The binder covers a surface made largely of loops, where two phenylalanines and a leucine lie among arginines, a serine and a glutamate. This surface belongs to the target, a thiol-disulfide isomerase-like thioredoxin from Paenibacillus.

Target sequence: MSVVELTSIEEIDSFIEINPLSMLYVSQEDCNVCHAIYPKLKTMLKLYPKLALARVNASQVEEITGRFLIFSVPTILIFLDGREYLREGRFVQFEQLKKQLQLLSDEV

The starting design is a 68-residue minibinder that meets it with two helices: SSLSEEELYKAFRQFRKLIREYEYLLRQLRRALNNGDDPEEIEEIIEELEDIMEDIEFAYRFILRAAA

Folding the sequences together gives this model.
Amino acid sequence: MSVVELTSIEEIDSFIEINPLSMLYVSQEDCNVCHAIYPKLKTMLKLYPKLALARVNASQVEEITGRFLIFSVPTILIFLDGREYLREGRFVQFEQLKKQLQLLSDEV
Amino acid sequence: SSLSEEELYKAFRQFRKLIREYEYLLRQLRRALNNGDDPEEIEEIIEELEDIMEDIEFAYRFILRAAA
């Protein structure tokens, strides 16, 4: 499964609509926590091939703040059938996230 | 301002979540100082606190503009 970089709100909205189960990883370049979390997240997501993963650079897509009410990076958003289901910040609890992803994967 | 009442409430919830993250980091800093942890680890916690303080200010300003 390849990772897509999304560079506009239109691309983000289309990605969420097209994919039944999806994750947006919202980050920016000068975010050390973002760089530390992303490799761990990517490795974990190999267990959930039905989940489509995309990255968004918040400095590049400034409208994301108003569209999704995001005030901090990193932010992990999970969508199920076009609706936001789960949102995590910088203190990601990976074991809880894995439990949720297993449940969501069984529904798609 | 163009946010609905529901969107303003959601924005306020995100602001409160940032406050809770700030409080969590203060507790981690207290523990690190009490345990005599590495100065580099203590500095990393302080940097995260500074980052969260900036995020709290950003969220606050966003909410004020949206409520005006």
């Amino acid at each position: 499964m390849s990772v897509v970089e999304l560079t506009s709100i239109e691309e983000i909205d289309s990605f969420i609509e097209i994919n039944p189960l999806s994750m947006l990883y919202v980050s920016q370049e000068d975010c050390n926590v973002c760089h530390a979390i992303y490799p761990k997240l990517k490795t974990m997501l190999k267990l959930y091939p039905k989940l489509a993963l995309a990255r968004v650079n918040a400095s590049q897509v400034e409208e994301i703040t108003g569209r999704f009410l995001i005030f901090s990076v990193p932010t992990i958003l999970i969508f199920l059938d076009g609706r936001e289901y789960l949102r995590e910040g910088r203190f990601v609890q990976f074991e809880q996230l894995k439990k949720q992803l297993q449940l969501l994967s069984d529904e798609v | 301002s163009s946010l609905s009442e529901e969107e303003l409430y959601k924005a306020f919830r995100q602001f409160r979540k940032l406050i809770r993250e700030y409080e969590y980091l203060l507790r981690q800093l207290r523990r690190a100082l009490n345990n005599g942890d590495d100065p580099e680890e203590i500095e990393e916690i302080i940097e995260e606190l500074e980052d969260i303080m900036e995020d709290i200010e950003f969220a606050y300003r966003f909410i004020l503009r949206a409520a005006a």

All structures and outcomes here are computed predictions, and none has been checked by experiment. Each step makes one or two swaps in the baseline, the best design so far. Swapped residues always belong to the binder.

## Step 1: Glu21 and Leu25

Q: With methionine in place of Glu21 and valine in place of Leu25, is the variant expected to bind less well than the baseline?

A: Yes, it is predicted to bind much less well. Both first-helix residues originally rest against target Phe91, and Glu21 forms a salt bridge with target Arg90. Methionine keeps only the ring contact, the shorter valine hardly reaches the ring, and binder Ile52 parts from target Arg90. Thinner coverage of this loop may be responsible, though neither swap can be singled out.

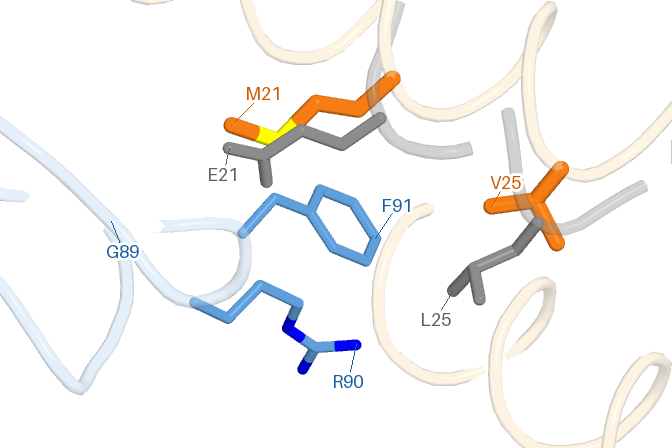
Methionine in place of Glu21 and valine in place of Leu25 near target Arg90 and Phe91, with old side chains gray, new ones orange and target residues blue. Only one of the repeated predictions is pictured each time, with dashes for its possible hydrogen bonds; a bond that most other predictions lack is treated as absent in the text.

## Step 2: Glu21

Q: Is binding gained or reduced with proline in place of Glu21?

A: Predicted binding is greatly reduced. Proline still touches target Phe91 but cannot pair with target Arg90. Farther along the helix, binder Lys10 and Ala11 lose contact with target Leu69 and Phe71, respectively. Proline lacks the backbone hydrogen that a helix uses for bonding, so these distant losses suggest a distorted helix.

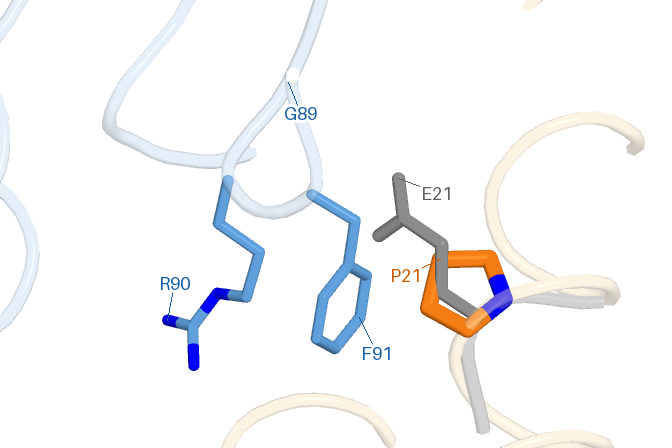
Proline in place of Glu21, beside target Gly89, Arg90 and Phe91.

## Step 3: Phe58 and Phe62

Q: Do tyrosine in place of Phe58 and arginine in place of Phe62 make the association less stable?

A: Yes, the modelled association becomes far less stable. In the baseline, both second-helix rings lie against target Thr65 and Phe71, and Phe62 also covers target Gly66 and Leu69. The variant cannot be placed reliably on the target, so its contacts are unknown. Adding a hydroxyl and a charge plausibly suits this largely nonpolar patch poorly.

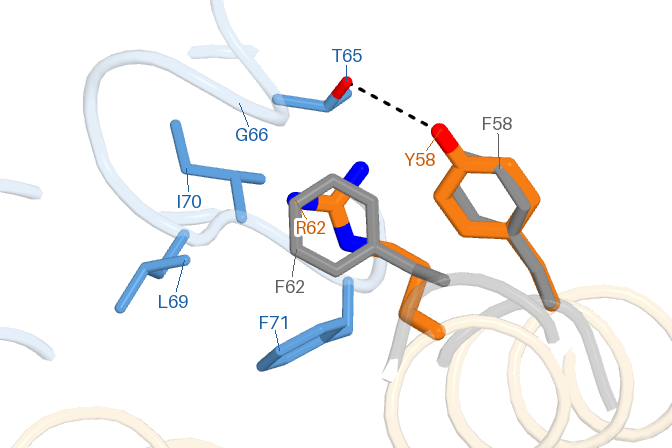
Tyrosine in place of Phe58 and arginine in place of Phe62, with target Thr65, Gly66, Leu69 and Phe71.

## Step 4: Gln14

Q: Is aspartate in place of Gln14 an improvement over the baseline?

A: No, it is predicted to be a setback. Glutamine, on the first helix, leans on target Phe71 and Arg87. Aspartate keeps both, touches target Ile70, hydrogen-bonds to the Phe71 backbone and forms a salt bridge with Arg87. Binder Arg13 and Lys17 gain contacts too. However, binder Glu21 and Asp55 lose their salt bridges to target Arg90, and Asp55 stops packing against target Ser72. Those losses, with the cost of taking a charge out of water, may outweigh the local gains.

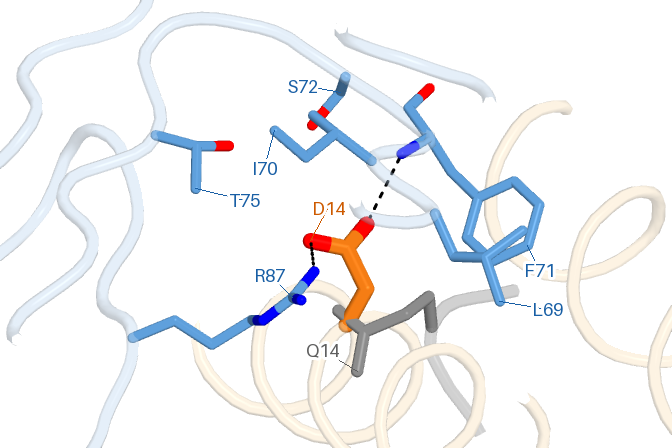
Aspartate in place of Gln14, among target Ile70, Phe71, Ser72 and Arg87.

## Step 5: Glu21 and Glu48

Q: How does a variant with histidine in place of Glu21 and aspartate in place of Glu48 bind, compared with the baseline?

A: It is expected to bind far more weakly. Glu21 engages target Arg90 and Phe91, while Glu48, on the second helix, only grazes target Val33. No dependable arrangement emerges for the variant, so contacts cannot show which swap does the harm.

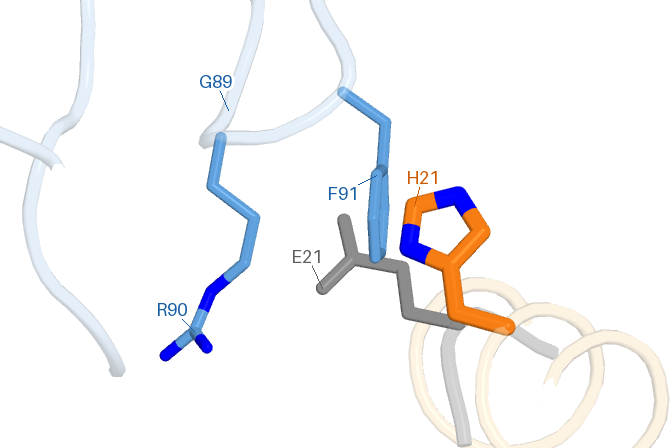
Histidine in place of Glu21, near target Arg90 and Phe91.

## Step 6: Leu18 and Leu25

Q: What binding outcome is expected from tyrosine in place of both Leu18 and Leu25?

A: Binding is expected to be severely impaired. On the first helix, Leu18 skims target Phe71, Ser72 and Arg90, and Leu25 rests on target Phe91. The variant's position is uncertain, but the larger, stiffer rings may not fit where the leucines do.

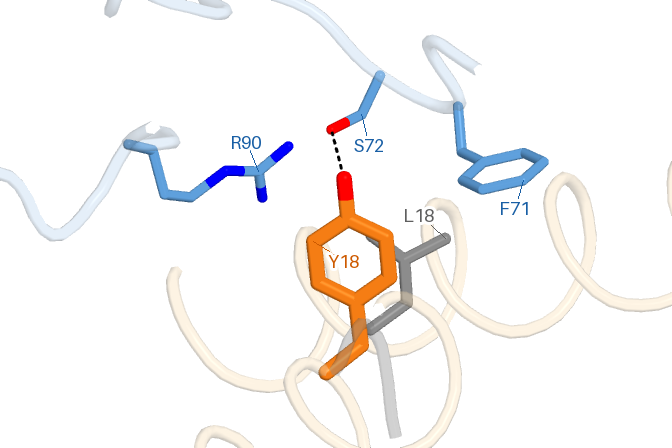
Tyrosine in place of Leu18, with target Phe71, Ser72 and Arg90.

## Step 7: Gln14

Q: With leucine in place of Gln14, is the variant expected to bind less well than the baseline?

A: No, it is predicted to bind better. Leucine retains glutamine's contacts with target Phe71 and Arg87 and also reaches target Leu69. A medium-sized nonpolar side chain probably completes the hydrophobic cluster here. Binder Glu21 loses its salt bridge to target Arg90, so that pairing appears dispensable in this setting. Leu14 is carried forward in the new baseline.

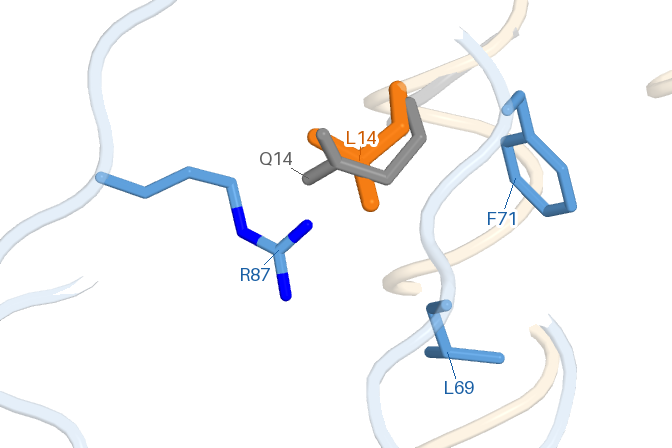
Leucine in place of Gln14, beside target Leu69, Phe71 and Arg87.

## Step 8: Phe62

Q: Is binding gained or reduced with glutamine in place of Phe62?

A: Computed binding is sharply reduced. The second-helix ring spans target Gly66, Leu69 and Phe71, whereas glutamine touches only Phe71. Binder Asp55 also loses its hydrogen bond to target Ser72. A flexible polar amide seems a poor substitute for a broad nonpolar face, consistent with step 3.

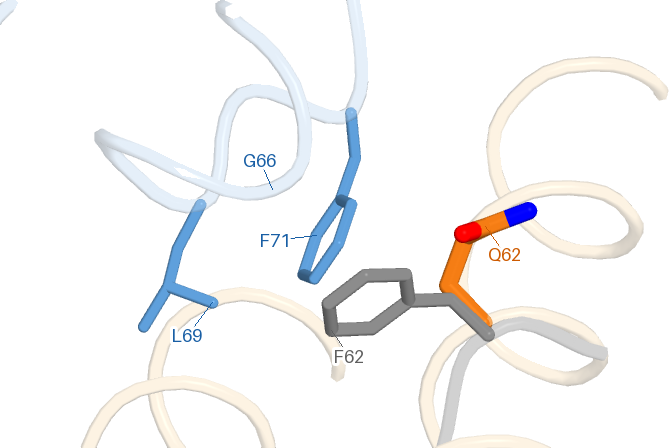
Glutamine in place of Phe62, near target Gly66, Leu69 and Phe71.

## Step 9: Ala11 and Ile52

Q: Do phenylalanine in place of Ala11 and glutamate in place of Ile52 make the association less stable?

A: Yes, predicted stability falls steeply. Ala11 on the first helix nestles against target Leu69 and Phe71, and Ile52 on the second supports target Arg90. The variant yields no trustworthy model of the complex. Crowding at position 11 and lost nonpolar packing at position 52 are both possible causes.

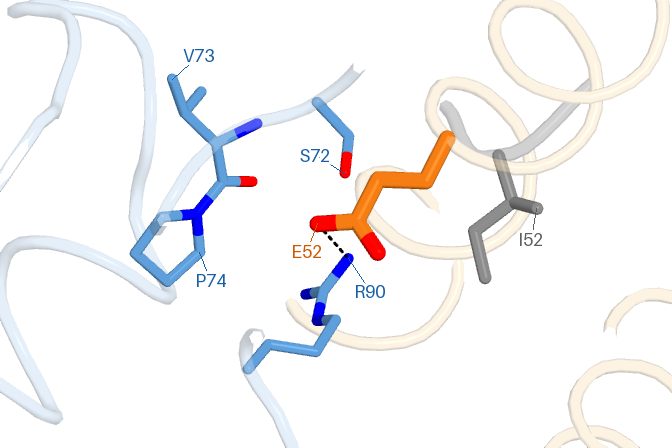
Glutamate in place of Ile52, with target Ser72, Pro74 and Arg90.

## Step 10: Lys10

Q: Does asparagine in place of Lys10 improve on the baseline?

A: No, the prediction is a large move backward. This first-helix lysine lies along target Leu69 and forms a salt bridge with target Glu84, although it sits near the like charge of target Arg87. Asparagine loses the bridge and scarcely meets Leu69, and binder Asp55 loses its hydrogen bond to target Ser72. Lysine's reach and charge apparently outweigh any repulsion.

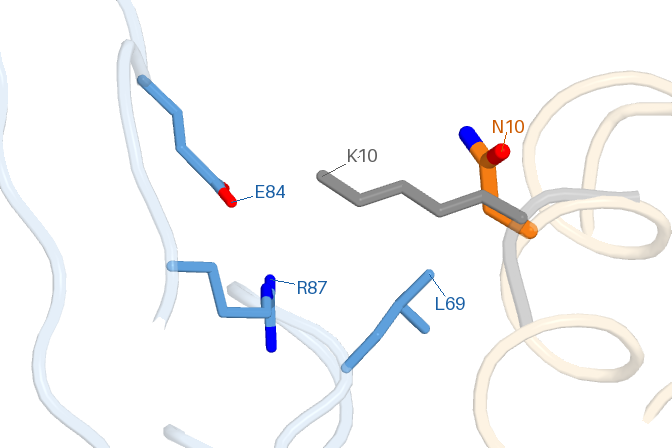
Asparagine in place of Lys10, near target Leu69, Glu84 and Arg87.

## Step 11: Leu14

Q: How does binding with tryptophan in place of Leu14 compare with the baseline's?

A: It is modelled as much weaker. Leucine fits among target Leu69, Phe71 and Arg87, but the tryptophan variant finds no convincing placement. Since both side chains are hydrophobic, the likely problem is that the bulky double ring exceeds the available space.

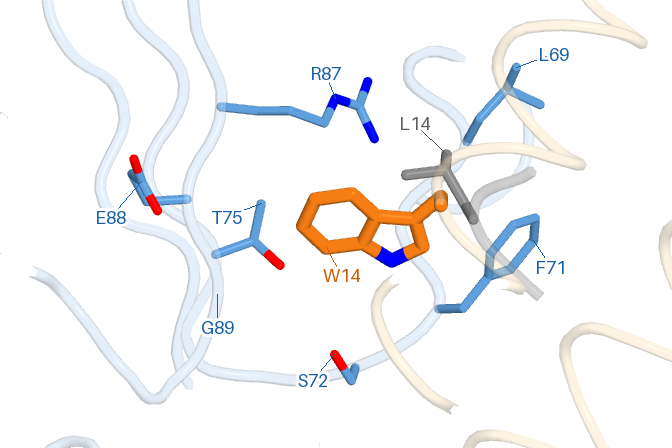
Tryptophan in place of Leu14, among target Leu69, Phe71, Thr75 and Arg87.

## Step 12: Ile52 and Asp55

Q: What is the expected outcome of tyrosine in place of Ile52 and isoleucine in place of Asp55?

A: Binding is expected to be badly impaired. On the second helix, tyrosine preserves the contact with target Arg90, and the new isoleucine still touches target Phe71 and Ser72. It cannot, however, make aspartate's hydrogen bond to Ser72 or salt bridge to Arg90. Binder Ala11 also leaves target Phe71. The missing polar bonds are a plausible cause, though tyrosine may contribute.

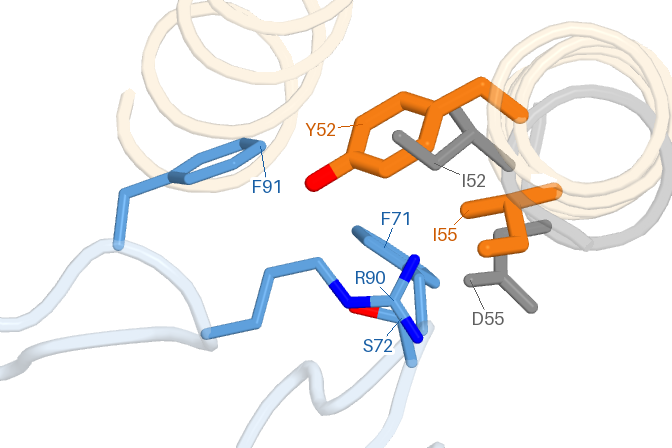
Tyrosine in place of Ile52 and isoleucine in place of Asp55, with target Phe71, Ser72 and Arg90.

## Step 13: Ala11 and Phe58

Q: With tryptophan in place of Ala11 and threonine in place of Phe58, is the variant expected to bind more poorly than the baseline?

A: Yes, it is predicted to bind far more poorly. The original residues meet target Phe71 from different helices, with Ala11 also touching target Leu69 and Phe58 touching target Thr65. How the variant sits is unresolved. One swap may overfill a tight spot while the other strips away aromatic cover.

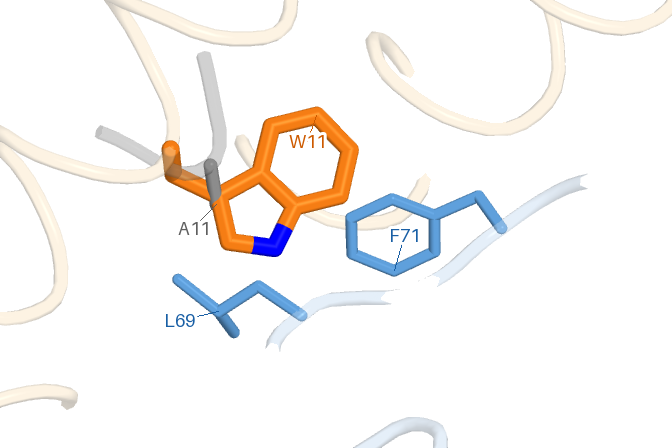
Tryptophan in place of Ala11, beside target Leu69 and Phe71.

## Step 14: Glu21 and Ile52

Q: Is binding gained or reduced with glutamine in place of Glu21 and valine in place of Ile52?

A: It is reduced in the prediction. Glutamine maintains contact with target Phe91, but the shorter valine no longer holds target Arg90. Binder Asp55 loses its polar bonds to target Ser72 and Arg90, and binder Ala11 slips off target Phe71. Even conservative swaps, it seems, can unsettle other parts of the interface.

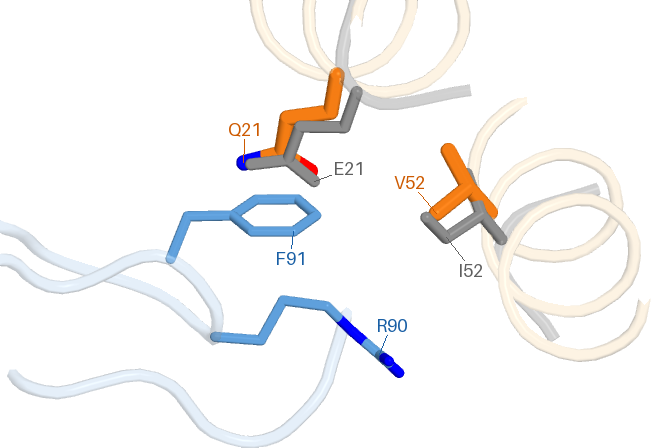
Glutamine in place of Glu21 and valine in place of Ile52, near target Arg90 and Phe91.

## Step 15: Glu7 and Ala59

Q: Do phenylalanine in place of Glu7 and isoleucine in place of Ala59 destabilize the association?

A: Yes, it is computed to be much less stable. Glu7 on the first helix merely brushes target Leu69, while Ala59 on the second sits against target Phe71. Branched isoleucine might crowd that ring, but without a reliable structure or separate swaps this remains a guess.

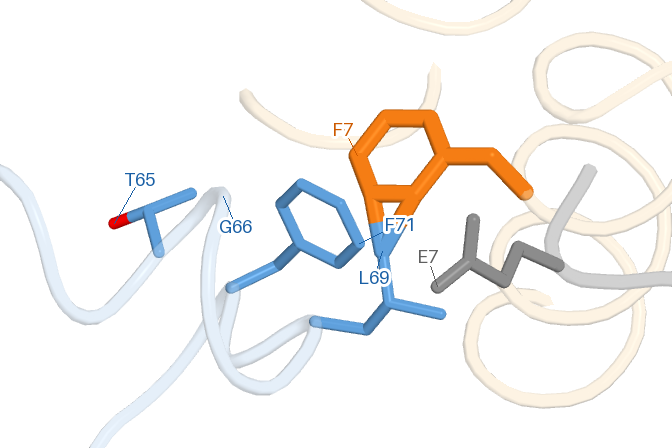
Phenylalanine in place of Glu7, with target Thr65, Gly66, Leu69 and Phe71.

## Step 16: Ala59

Q: Is phenylalanine in place of Ala59 an improvement over the baseline?

A: No, a major setback is predicted. Alanine's methyl group touches target Phe71, and with a ring there the binder has no well-defined position on the target. This lone swap supports the inference that position 59 has room only for something small.

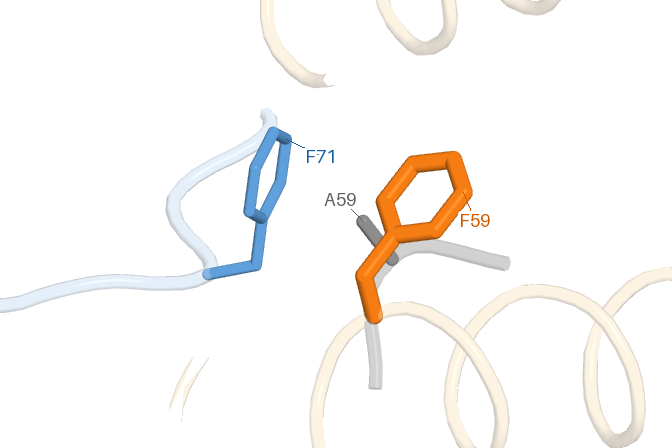
Phenylalanine in place of Ala59, beside target Phe71.

## Step 17: Glu21 and Glu48

Q: How does a variant with aspartate in place of Glu21 and glutamine in place of Glu48 bind, compared with the baseline?

A: It is predicted to bind more tightly. Aspartate keeps the negative charge and the contact with target Phe91. Where Glu48 only grazes target Val33 and Arg90, glutamine settles against Val33 and hydrogen-bonds to Arg90. A neutral amide may sit more easily beside the nonpolar valine, although neither swap is tested alone. Both are carried into the baseline.

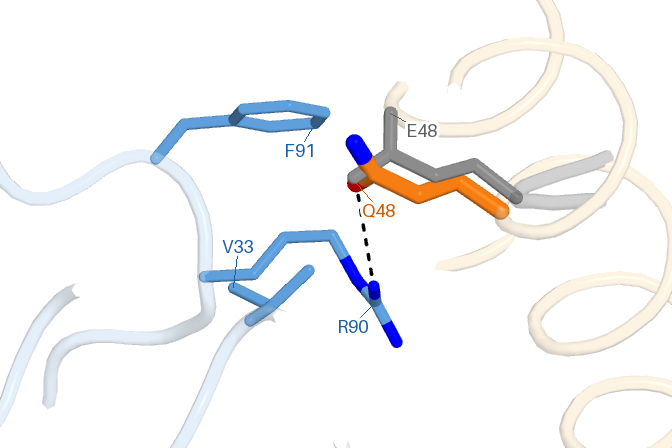
Glutamine in place of Glu48, with target Val33, Arg90 and Phe91.

## Step 18: Glu47

Q: What binding outcome is expected from lysine in place of Glu47?

A: Predicted binding is comparable to the baseline's. Either side chain at this second-helix position makes only glancing contact with target Asn32, which probably explains why reversing the charge matters so little. The baseline keeps Glu47.

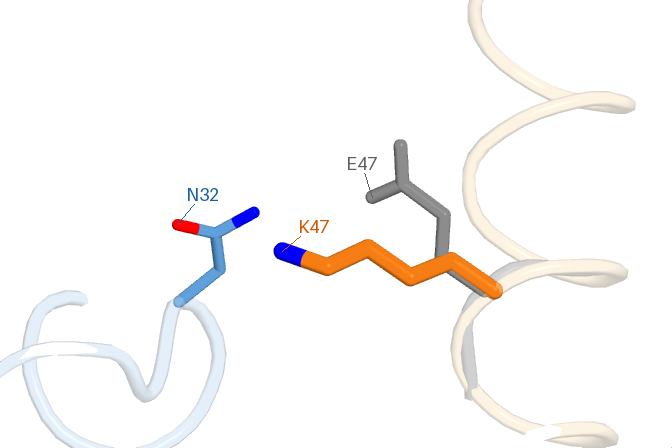
Lysine in place of Glu47, near target Asn32.

## What the target wants

The best design overall comes from step 17: SSLSEEELYKAFRLFRKLIRDYEYLLRQLRRALNNGDDPEEIEEIIEQLEDIMEDIEFAYRFILRAAA

It carries leucine in place of Gln14, aspartate in place of Glu21 and glutamine in place of Glu48. It is predicted to bind better than the starting design, and its interface is modelled with confidence.

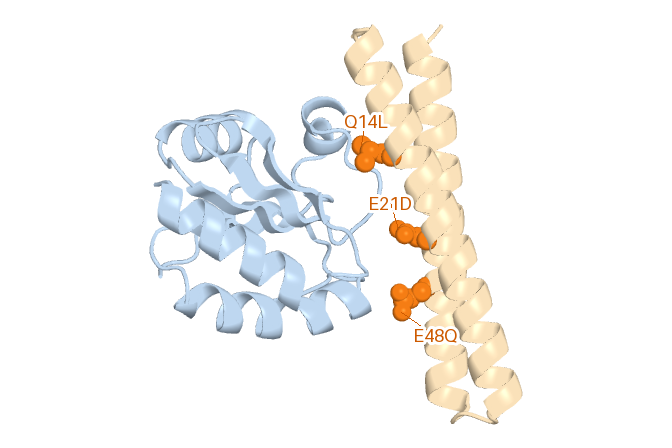
The final complex, with the target pale blue, the binder pale orange and the side chains that differ from the start as orange spheres.

The predictions favor a closely fitted nonpolar cluster around target Leu69 and Phe71. The binder supplies broad rings at Phe58 and Phe62, a medium-sized hydrophobic side chain at Leu14, and small ones at Ala11 and Ala59. Single swaps support these preferences at positions 14, 59 and 62, while the evidence for 11 and 58 comes only from pairs.

Around that cluster, they favor a long positive side chain at binder position 10 for target Glu84, and aspartate at 55 to link target Ser72 and Arg90. Binder Ile52 and Gln48 give that arginine packing and a hydrogen bond, respectively, while binder Asp21, Tyr24 and Leu25 cover target Phe91. Most of these preferences also rest on paired swaps, and Tyr24 is never varied.

They disfavor bulky side chains at binder positions 11, 14 and 59, aspartate at 14, polar replacements for Phe62 and proline at 21. They also argue against swaps that break binder Asp55's bonds to target Ser72 or Arg90, even when new contacts appear elsewhere.